A binder for this site has to grip a surface built mostly from loops, where aromatic and aliphatic side chains lie among exposed backbone groups and a few charges. The chemical problem is to cover the greasy patches without leaving the polar groups between them short of partners. The target is a STAS/SEC14 domain-containing protein from Cytophagales, possibly a single domain of it, and the binder is a 73-residue minibinder. Every structure and outcome here, and so everything said about binding, is computed rather than measured.

Target sequence: MTKELINPFGRVYLSIKEDSQNRLIYVNWMGYLTEENVKTGAKAYTQALADAGYNCVLNDTRLIIGSWDHSMDWVINEWAPSAAKAGLKRFAMLANPESFGESSASTFLNQLKSFEAKSFDNLETAKKWLAAYSTVK

Starting design: MSEDEIAKELIAQAKDVVREAVAYGASEETRERHAEYFEDLAEEYSEYFTPEQMRKFKRVVKALKEGRLDIDN

The two are predicted to dock like this:
Amino acid sequence: MTKELINPFGRVYLSIKEDSQNRLIYVNWMGYLTEENVKTGAKAYTQALADAGYNCVLNDTRLIIGSWDHSMDWVINEWAPSAAKAGLKRFAMLANPESFGESSASTFLNQLKSFEAKSFDNLETAKKWLAAYSTVK
Amino acid sequence: MSEDEIAKELIAQAKDVVREAVAYGASEETRERHAEYFEDLAEEYSEYFTPEQMRKFKRVVKALKEGRLDIDN
């Protein structure tokens, strides 16, 4: 099951995929993101996580243009606690080394308290880390 | 978004990215990748730009490639 969110230009800015094989929600952000894009997208995939009964998110930020620092306060203080209540236990962030996205991810990880999170530059490594949680019923 | 707001919003987004790139000291490689994103948008949405807006957008994208903050004129 894949859902796509579209910005006012008509371009996809977020793809949300239920990965039943790995029991995770795969999230892929694309392009320049406004604060509204981040809020709407994060709420949507958190709902998808809750609906699937999964506990893991793979958050792919490699295609983001610019940073998402503008949303950091909301993500840390509002979204993260609500996502934890929705069942989120492990959050893998996929980011390119030395990118704006990696800088935002580092700030997020330093401030996050609501669930376990790690940053990765490789998709398969991120999946393996999430799988260690998911295989324990 | 209305058609007459598209060019204004894309210019604003490009300006924001220039400010971030300069503030963070982004590499030439990073600035080029981000510039390509905006160049693709300019081509895709060119019909929504006046000639003046397109010239401004291209100046902002050039500033991104060069890592310069002279984007407000």

The binder meets the target mainly through two helices. Its Met1, Ile6, Glu9, Leu10 and Tyr45 gather around target Phe9, while its Gln13, Asp16, Val17 and Tyr37 contact target Tyr32. Binder His34, Tyr37 and Phe38 cover target Ile65, and binder Glu20 hydrogen-bonds to target Ser67. Toward the edges, binder Tyr24 and Ala26 touch target Phe100, and binder Glu44 pairs with target Arg11. Each mutant is made from, and compared with, the best design so far, called the working design.

## Mutant 1: I6V

I6V ranks level with the starting design. Ile6, in the binder's first helix, rests against target Phe9, and valine, one carbon shorter, only grazes that ring. Several other binder residues surround Phe9, which may explain why loosening this contact costs nothing evident. The working design keeps Ile6.

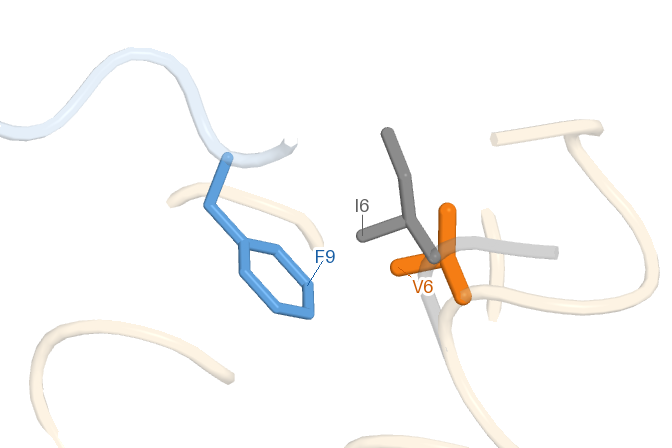
I6V beside target Phe9, with the old side chain in gray, the new one in orange and target residues in blue. These views use one predicted model apiece and draw its polar contacts as dashes; the text goes by what most predictions agree on, which may be fewer bonds.

## Mutant 2: Q13N + V17K

Q13N + V17K ranks far lower than the working design. Binder Gln13 and Val17 sit one turn apart on the first helix, both against target Tyr32. The mutant cannot be placed reliably on the target, so there are no new contacts to read. Asparagine shortens the reach toward the ring, and lysine brings a long, charged chain into a spot held by a small hydrophobic one. Either could be responsible, and neither is kept.

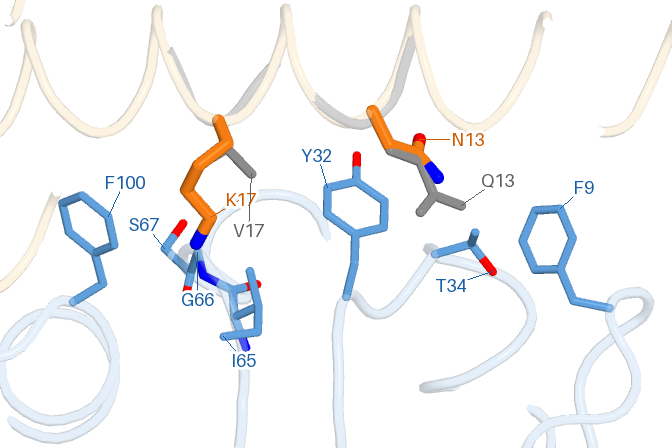
Q13N + V17K laid onto the working design's pose, near target Tyr32, Ile65 and Gly66.

## Mutant 3: V17L + L41T

In silico, V17L + L41T underperforms by a wide margin. Binder Leu17 touches target Phe100, whereas valine touched Tyr32. On the second helix, Thr41 keeps leucine's contact with target Arg11 and adds a hydrogen bond to it. Elsewhere, binder Asp16 loses its hold on Tyr32, and binder Phe38 comes away from target Ile65. The damage may lie in this loosening around Tyr32 and Ile65, though it cannot be assigned to one substitution. Both are dropped.

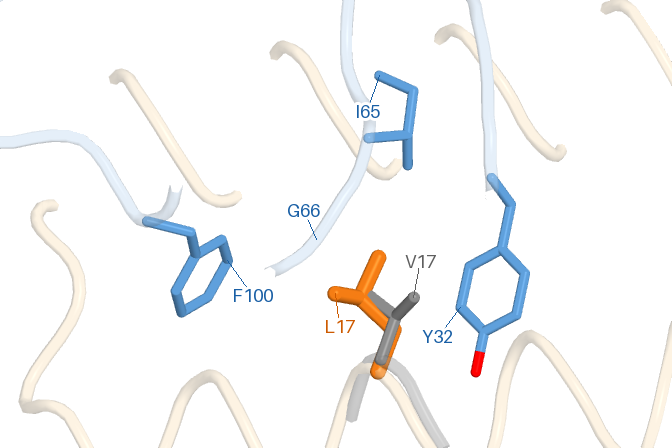
V17L among target Tyr32, Ile65, Gly66 and Phe100.

## Mutant 4: L10V + Q13V

The pair L10V + Q13V also ranks much lower. Binder Val10 still touches target Phe9 and Val13 still touches target Tyr32, as their predecessors do. Around them, however, binder Asp16 loses its hydrogen bond and packing with Tyr32, and Ile6 leaves Phe9 as Leu41 reaches it. Two shorter, beta-branched side chains may seat the first helix less well, with the share of each unknown. The working design stays as it is.

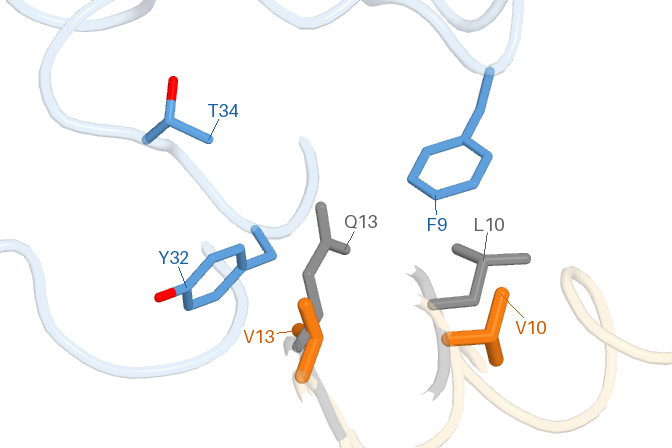
L10V + Q13V facing target Phe9, Tyr32 and Thr34.

## Mutant 5: Q13W

Q13W on its own ranks far below the working design. Where binder Gln13 contacts target Tyr32, tryptophan spans both Tyr32 and Phe9. That extra reach comes with losses, as binder Met1 leaves target Pro8 and binder Asp16 no longer lies against Tyr32. The bulky indole plausibly displaces its neighbours, so an added aromatic contact need not improve the overall fit. Gln13 remains.

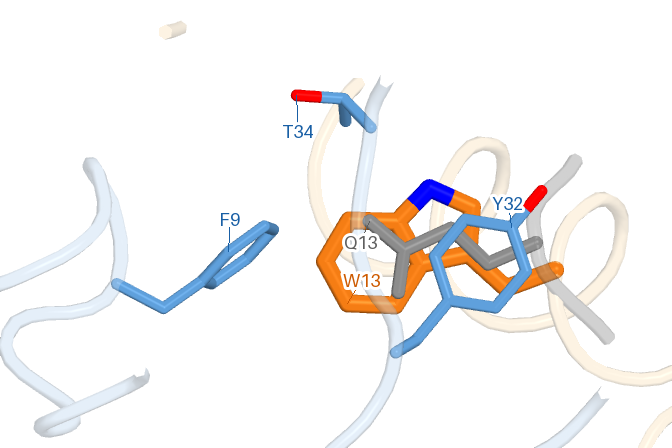
Q13W with target Phe9, Tyr32 and Thr34.

## Mutant 6: E20M + Y37L

With E20M + Y37L, the design underperforms heavily in silico. Binder Glu20 hydrogen-bonds to the side chain and backbone of target Ser67. Binder Tyr37 lies across target Gly31, Tyr32 and Ile65 and hydrogen-bonds to the Tyr32 backbone. The mutant has no trustworthy docked structure. Methionine gives up the carboxylate and leucine gives up the ring and its hydroxyl, but this pairing cannot separate the two losses. Neither substitution goes forward.

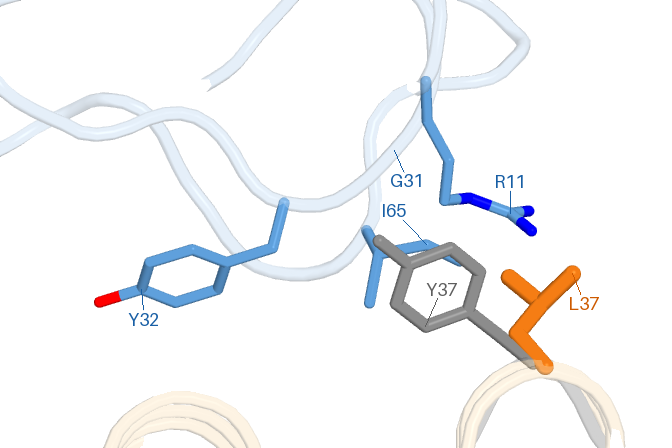
Y37L laid onto the working design's pose, near target Arg11, Gly31, Tyr32 and Ile65.

## Mutant 7: D16E

D16E leaves the ranking essentially unchanged. Binder Asp16 both touches target Tyr32 and hydrogen-bonds to it, while the longer glutamate keeps the touch without the bond. That bond therefore looks dispensable, and its loss alone is unlikely to explain mutants 3 and 4. Asp16 is retained.

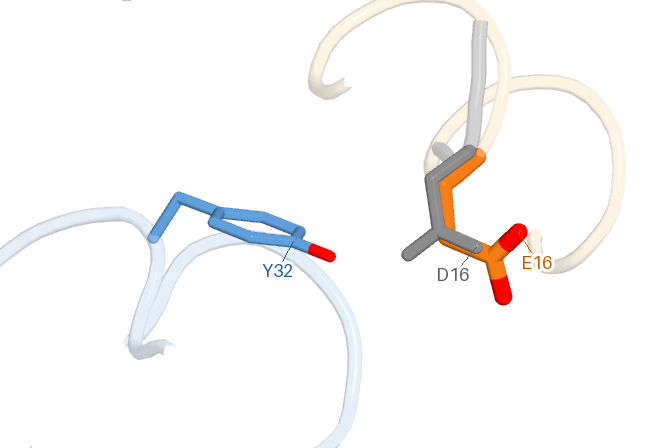
D16E next to target Tyr32.

## Mutant 8: Q13E

Q13E ranks lower than the working design. Binder Glu13 keeps glutamine's contact with target Tyr32 and also reaches Phe9, so the contacts alone do not explain the drop. The two side chains are nearly the same shape, which points to charge: a carboxylate is costly to strip of water between aromatic rings. Together with Q13W, this suggests that the position suits a neutral side chain of moderate size. Glutamine stays.

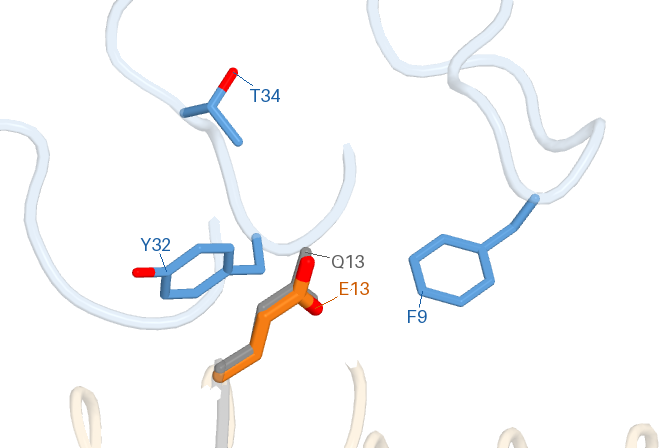
Q13E near target Phe9, Tyr32 and Thr34.

## Mutant 9: E44D

The ranking holds steady with E44D. Glu44, on the binder's second helix, forms a salt bridge with target Arg11, and aspartate forms it too. Arginine's long, flexible side chain can presumably meet a carboxylate at either length. With nothing gained, the working design keeps Glu44.

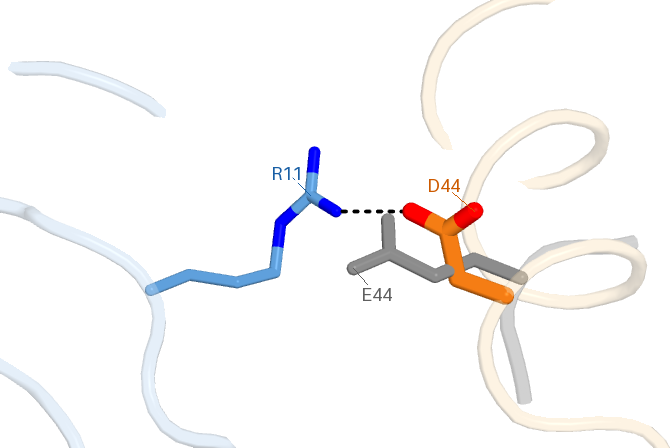
E44D opposite target Arg11.

## Mutant 10: E20Q

E20Q outperforms the working design in silico. Binder Gln20 keeps glutamate's hydrogen bond to the backbone of target Ser67, gives up the one to its side chain, and gains contact with target Phe100. Elsewhere, binder Thr30 picks up a hydrogen bond to the backbone of target Glu98, while binder Tyr37 loses its packing against Tyr32. The gain may come from meeting Phe100 while still satisfying the Ser67 backbone. E20Q is carried forward into the new working design.

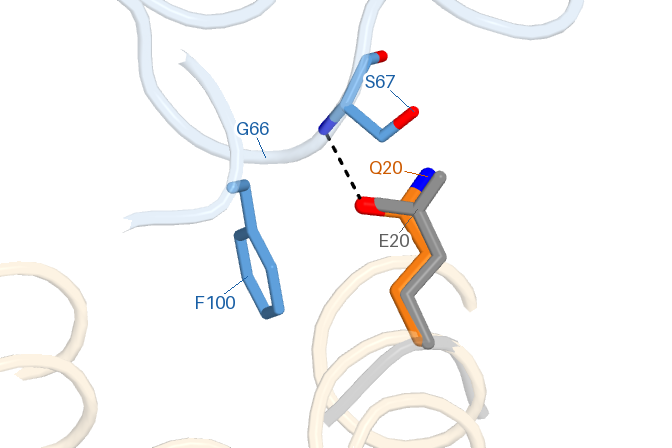
E20Q beside target Gly66, Ser67 and Phe100.

## Mutant 11: Y37R

Y37R ranks far lower than this working design. Binder Tyr37 here covers target Gly31 and Ile65 and hydrogen-bonds to the Tyr32 backbone, whereas the arginine mutant settles into no dependable binding position. Arginine can donate hydrogen bonds, but it replaces a rigid ring with a flexible chain and brings positive charge near target Arg11. Both features probably suit this largely nonpolar patch poorly. Tyr37 is kept.

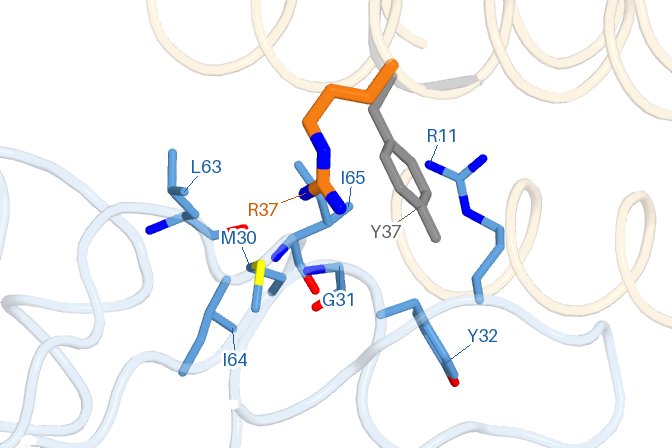
Y37R laid onto the working design's pose, near target Arg11, Gly31, Tyr32 and Ile65.

## Mutant 12: Y37V

Y37V likewise underperforms badly in silico. Binder Val37 still reaches target Ile65, but tyrosine's contact with Gly31 and its hydrogen bond to the Tyr32 backbone are gone. Being hydrophobic is apparently not enough here. Glycine has no side chain, so it leaves a flat stretch of backbone that a ring can cover and a short, branched group cannot reach. The substitution is discarded.

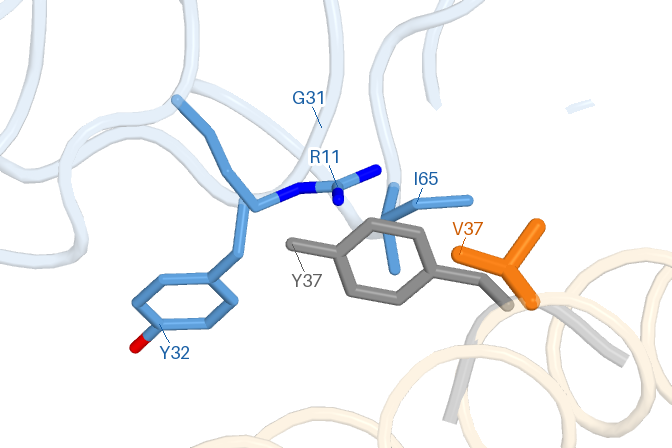
Y37V facing target Arg11, Gly31, Tyr32 and Ile65.

## Mutant 13: F38M

F38M drops the design to a much lower rank. Phe38, on the binder's second helix, presses against target Ile65, which methionine only brushes. The hydrogen bond from binder Thr30 to the target Glu98 backbone also disappears. A broad, rigid ring seems to fill the space over Ile65 better than a thin, flexible thioether, and it may also help brace the binder's helices. Phe38 stays.

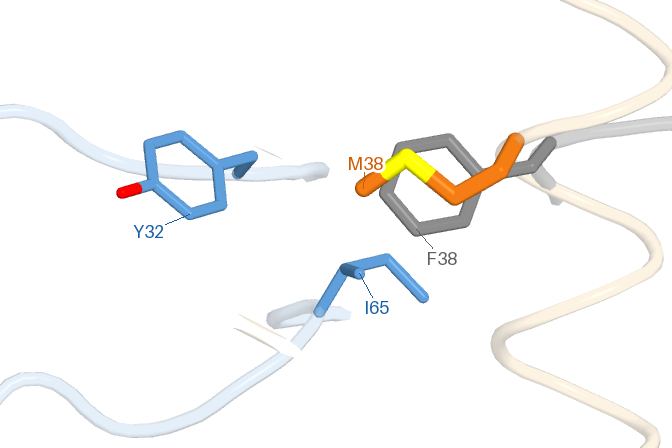
F38M near target Tyr32 and Ile65.

## Mutant 14: Y24F + R33Y

Y24F + R33Y ranks about the same as the working design. In that design, binder Tyr24 touches target Ser67 and Phe100 and hydrogen-bonds to Asp69. Lacking the hydroxyl, Phe24 loses that bond and lies against target Ser99, Phe100 and Ser103. Binder position 33 stays marginal, with arginine skimming target Asn96 and Ser99, and tyrosine skimming Arg62, Leu63 and Ile65. Binder Thr30 loses its bond to target Glu98. These rim positions appear tolerant, although opposite effects could be cancelling, and neither substitution is adopted.

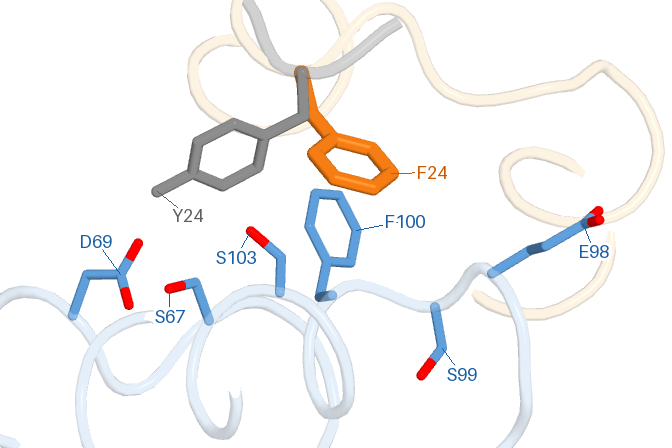
Y24F among target Ser67, Asp69, Ser99, Phe100 and Ser103.

## Mutant 15: Y37F

Y37F neither outperforms nor underperforms in silico. Binder Phe37 covers target Gly31 and Ile65 as tyrosine does, but has no hydroxyl to bond to the Tyr32 backbone. This isolates the hydroxyl and suggests that it adds little. The ring is the likely requirement, since arginine, valine and leucine (the last tested only with E20M) all accompany steep falls. The working design continues with Tyr37.

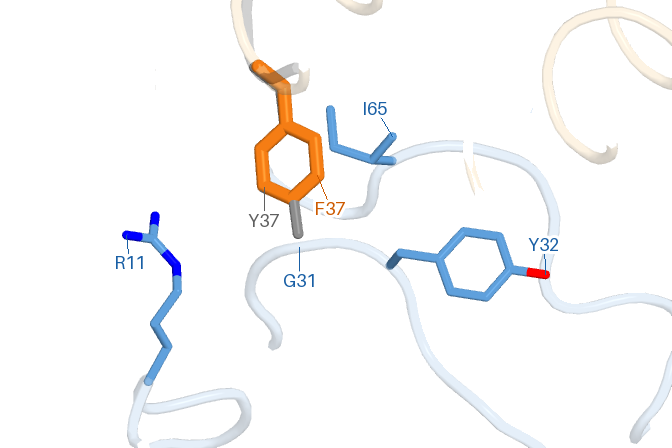
Y37F alongside target Arg11, Gly31, Tyr32 and Ile65.

## Mutant 16: A26Q

A26Q makes no clear difference to the ranking. Ala26, in the loop between the binder's first two helices, touches target Phe100, and so does glutamine. Farther off, binder Tyr37 regains target Tyr32 and Leu41 reaches target Phe9, while Ile6 slips off Phe9 and Tyr45 off target Arg11. The loop position seems open enough to take a longer, polar side chain without benefit or penalty. Ala26 remains.

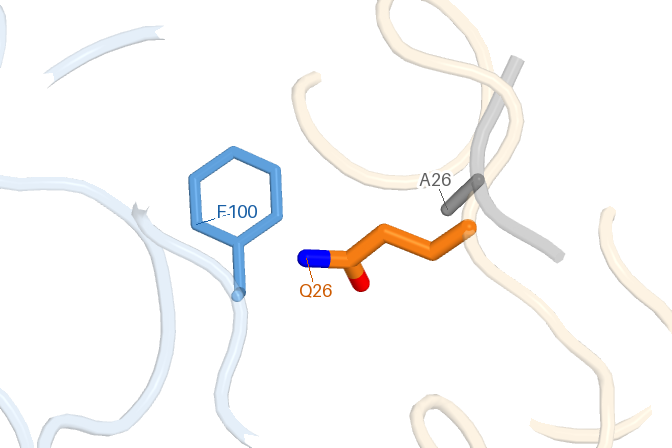
A26Q next to target Phe100.

## Mutant 17: Q20F

Q20F ties, roughly, with the working design. Binder Phe20 cannot make glutamine's hydrogen bond to the target Ser67 backbone, but it lies against both Ser67 and Phe100. Binder Thr30 trades its bond to target Glu98 for contact with Phe100, and the distant shifts seen with A26Q recur. Nonpolar contact appears to make up for the lost hydrogen bonding, so position 20 need not be polar. This also hints that Y37L is the larger problem in mutant 6. Gln20 is kept.

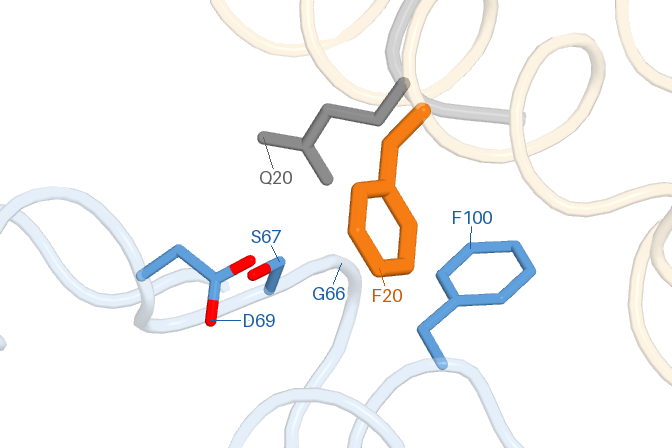
Q20F near target Gly66, Ser67, Asp69 and Phe100.

## Mutant 18: L10I + Q20D

L10I + Q20D ranks higher than the working design. Binder Ile10 contacts target Phe9, as leucine does. Binder Asp20 keeps glutamine's contact with target Phe100 and its bond to the Ser67 backbone, and adds a bond to the Ser67 side chain. Nearby, binder Val17 gains target Gly66, and both Tyr37 and Phe38 reach target Tyr32, while Ile6 leaves Phe9 and Tyr45 leaves target Arg11.

The shorter aspartate may let the central surfaces sit closer, but neither substitution is tested alone, so the credit belongs to the pair. Charge at position 20 is evidently acceptable. What glutamine, phenylalanine and aspartate share, and the original glutamate lacks, is contact with Phe100. Both substitutions enter the working design.

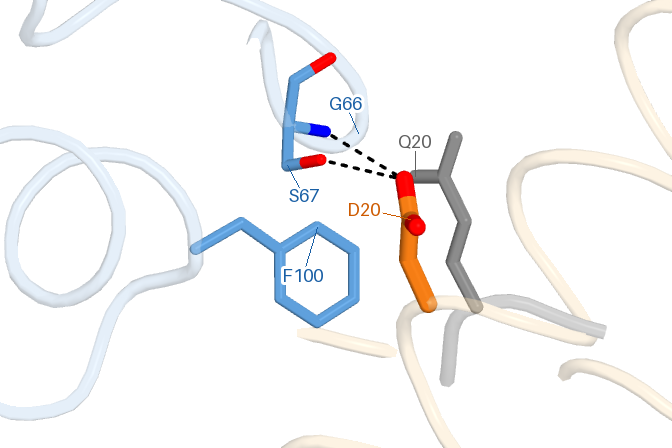
Q20D beside target Gly66, Ser67 and Phe100.

## Mutant 19: M1W

M1W underperforms the working design in silico. At the binder's N-terminus, methionine and tryptophan both lie against target Pro8 and Phe9, so the contacts offer no explanation. A flexible methionine may simply adapt to this edge more easily than a rigid indole. Met1 stays.

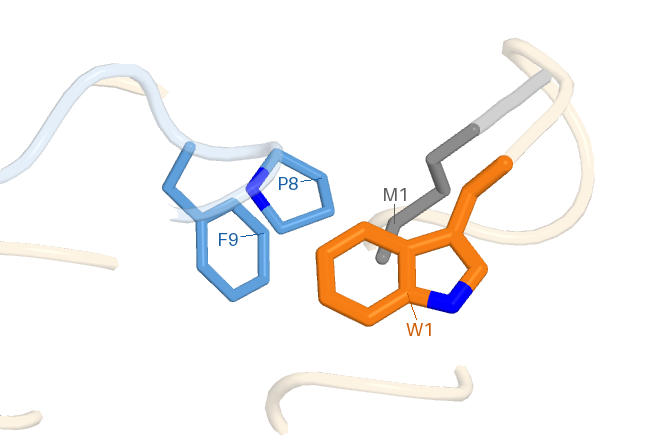
M1W with target Pro8 and Phe9.

## What this target wants

The best design overall is mutant 18, which differs from the start by L10I + E20D. It ranks higher than the starting design, and its interface is predicted with confidence.

Final design: MSEDEIAKEIIAQAKDVVRDAVAYGASEETRERHAEYFEDLAEEYSEYFTPEQMRKFKRVVKALKEGRLDIDN

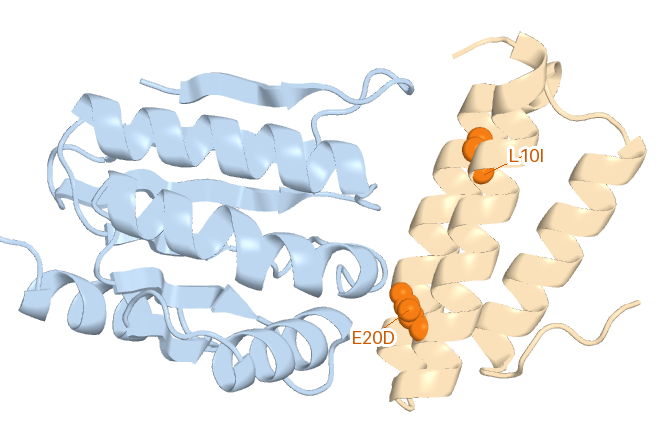
The whole final complex, with the target in pale blue, the binder in pale orange and the side chains that differ from the start as orange spheres.

The predictions favor an aromatic centre over target Gly31, Tyr32 and Ile65, with tyrosine or phenylalanine at binder position 37 and phenylalanine at 38. Binder His34 adjoins this patch and bonds to the target Gly66 backbone, though it is never varied. Against Tyr32, they favor neutral glutamine at binder position 13 and compact valine at 17, the latter judged only from paired substitutions. At binder position 20, they favor a side chain that reaches target Phe100 while engaging Ser67. Aspartate does this in the best design, alongside Ile10 against target Phe9.

The rim appears more forgiving. Either acid at binder position 44 pairs with target Arg11, and the substitutions tried at binder positions 6, 16, 24, 26 and 33 leave the ranking about where it was. The predictions argue against replacing the rings at 37 and 38 with non-aromatic side chains, placing bulk or negative charge at 13, or putting tryptophan at the N-terminus. Overall, they favor a close fit over the target's central nonpolar patch above any single hydrogen bond.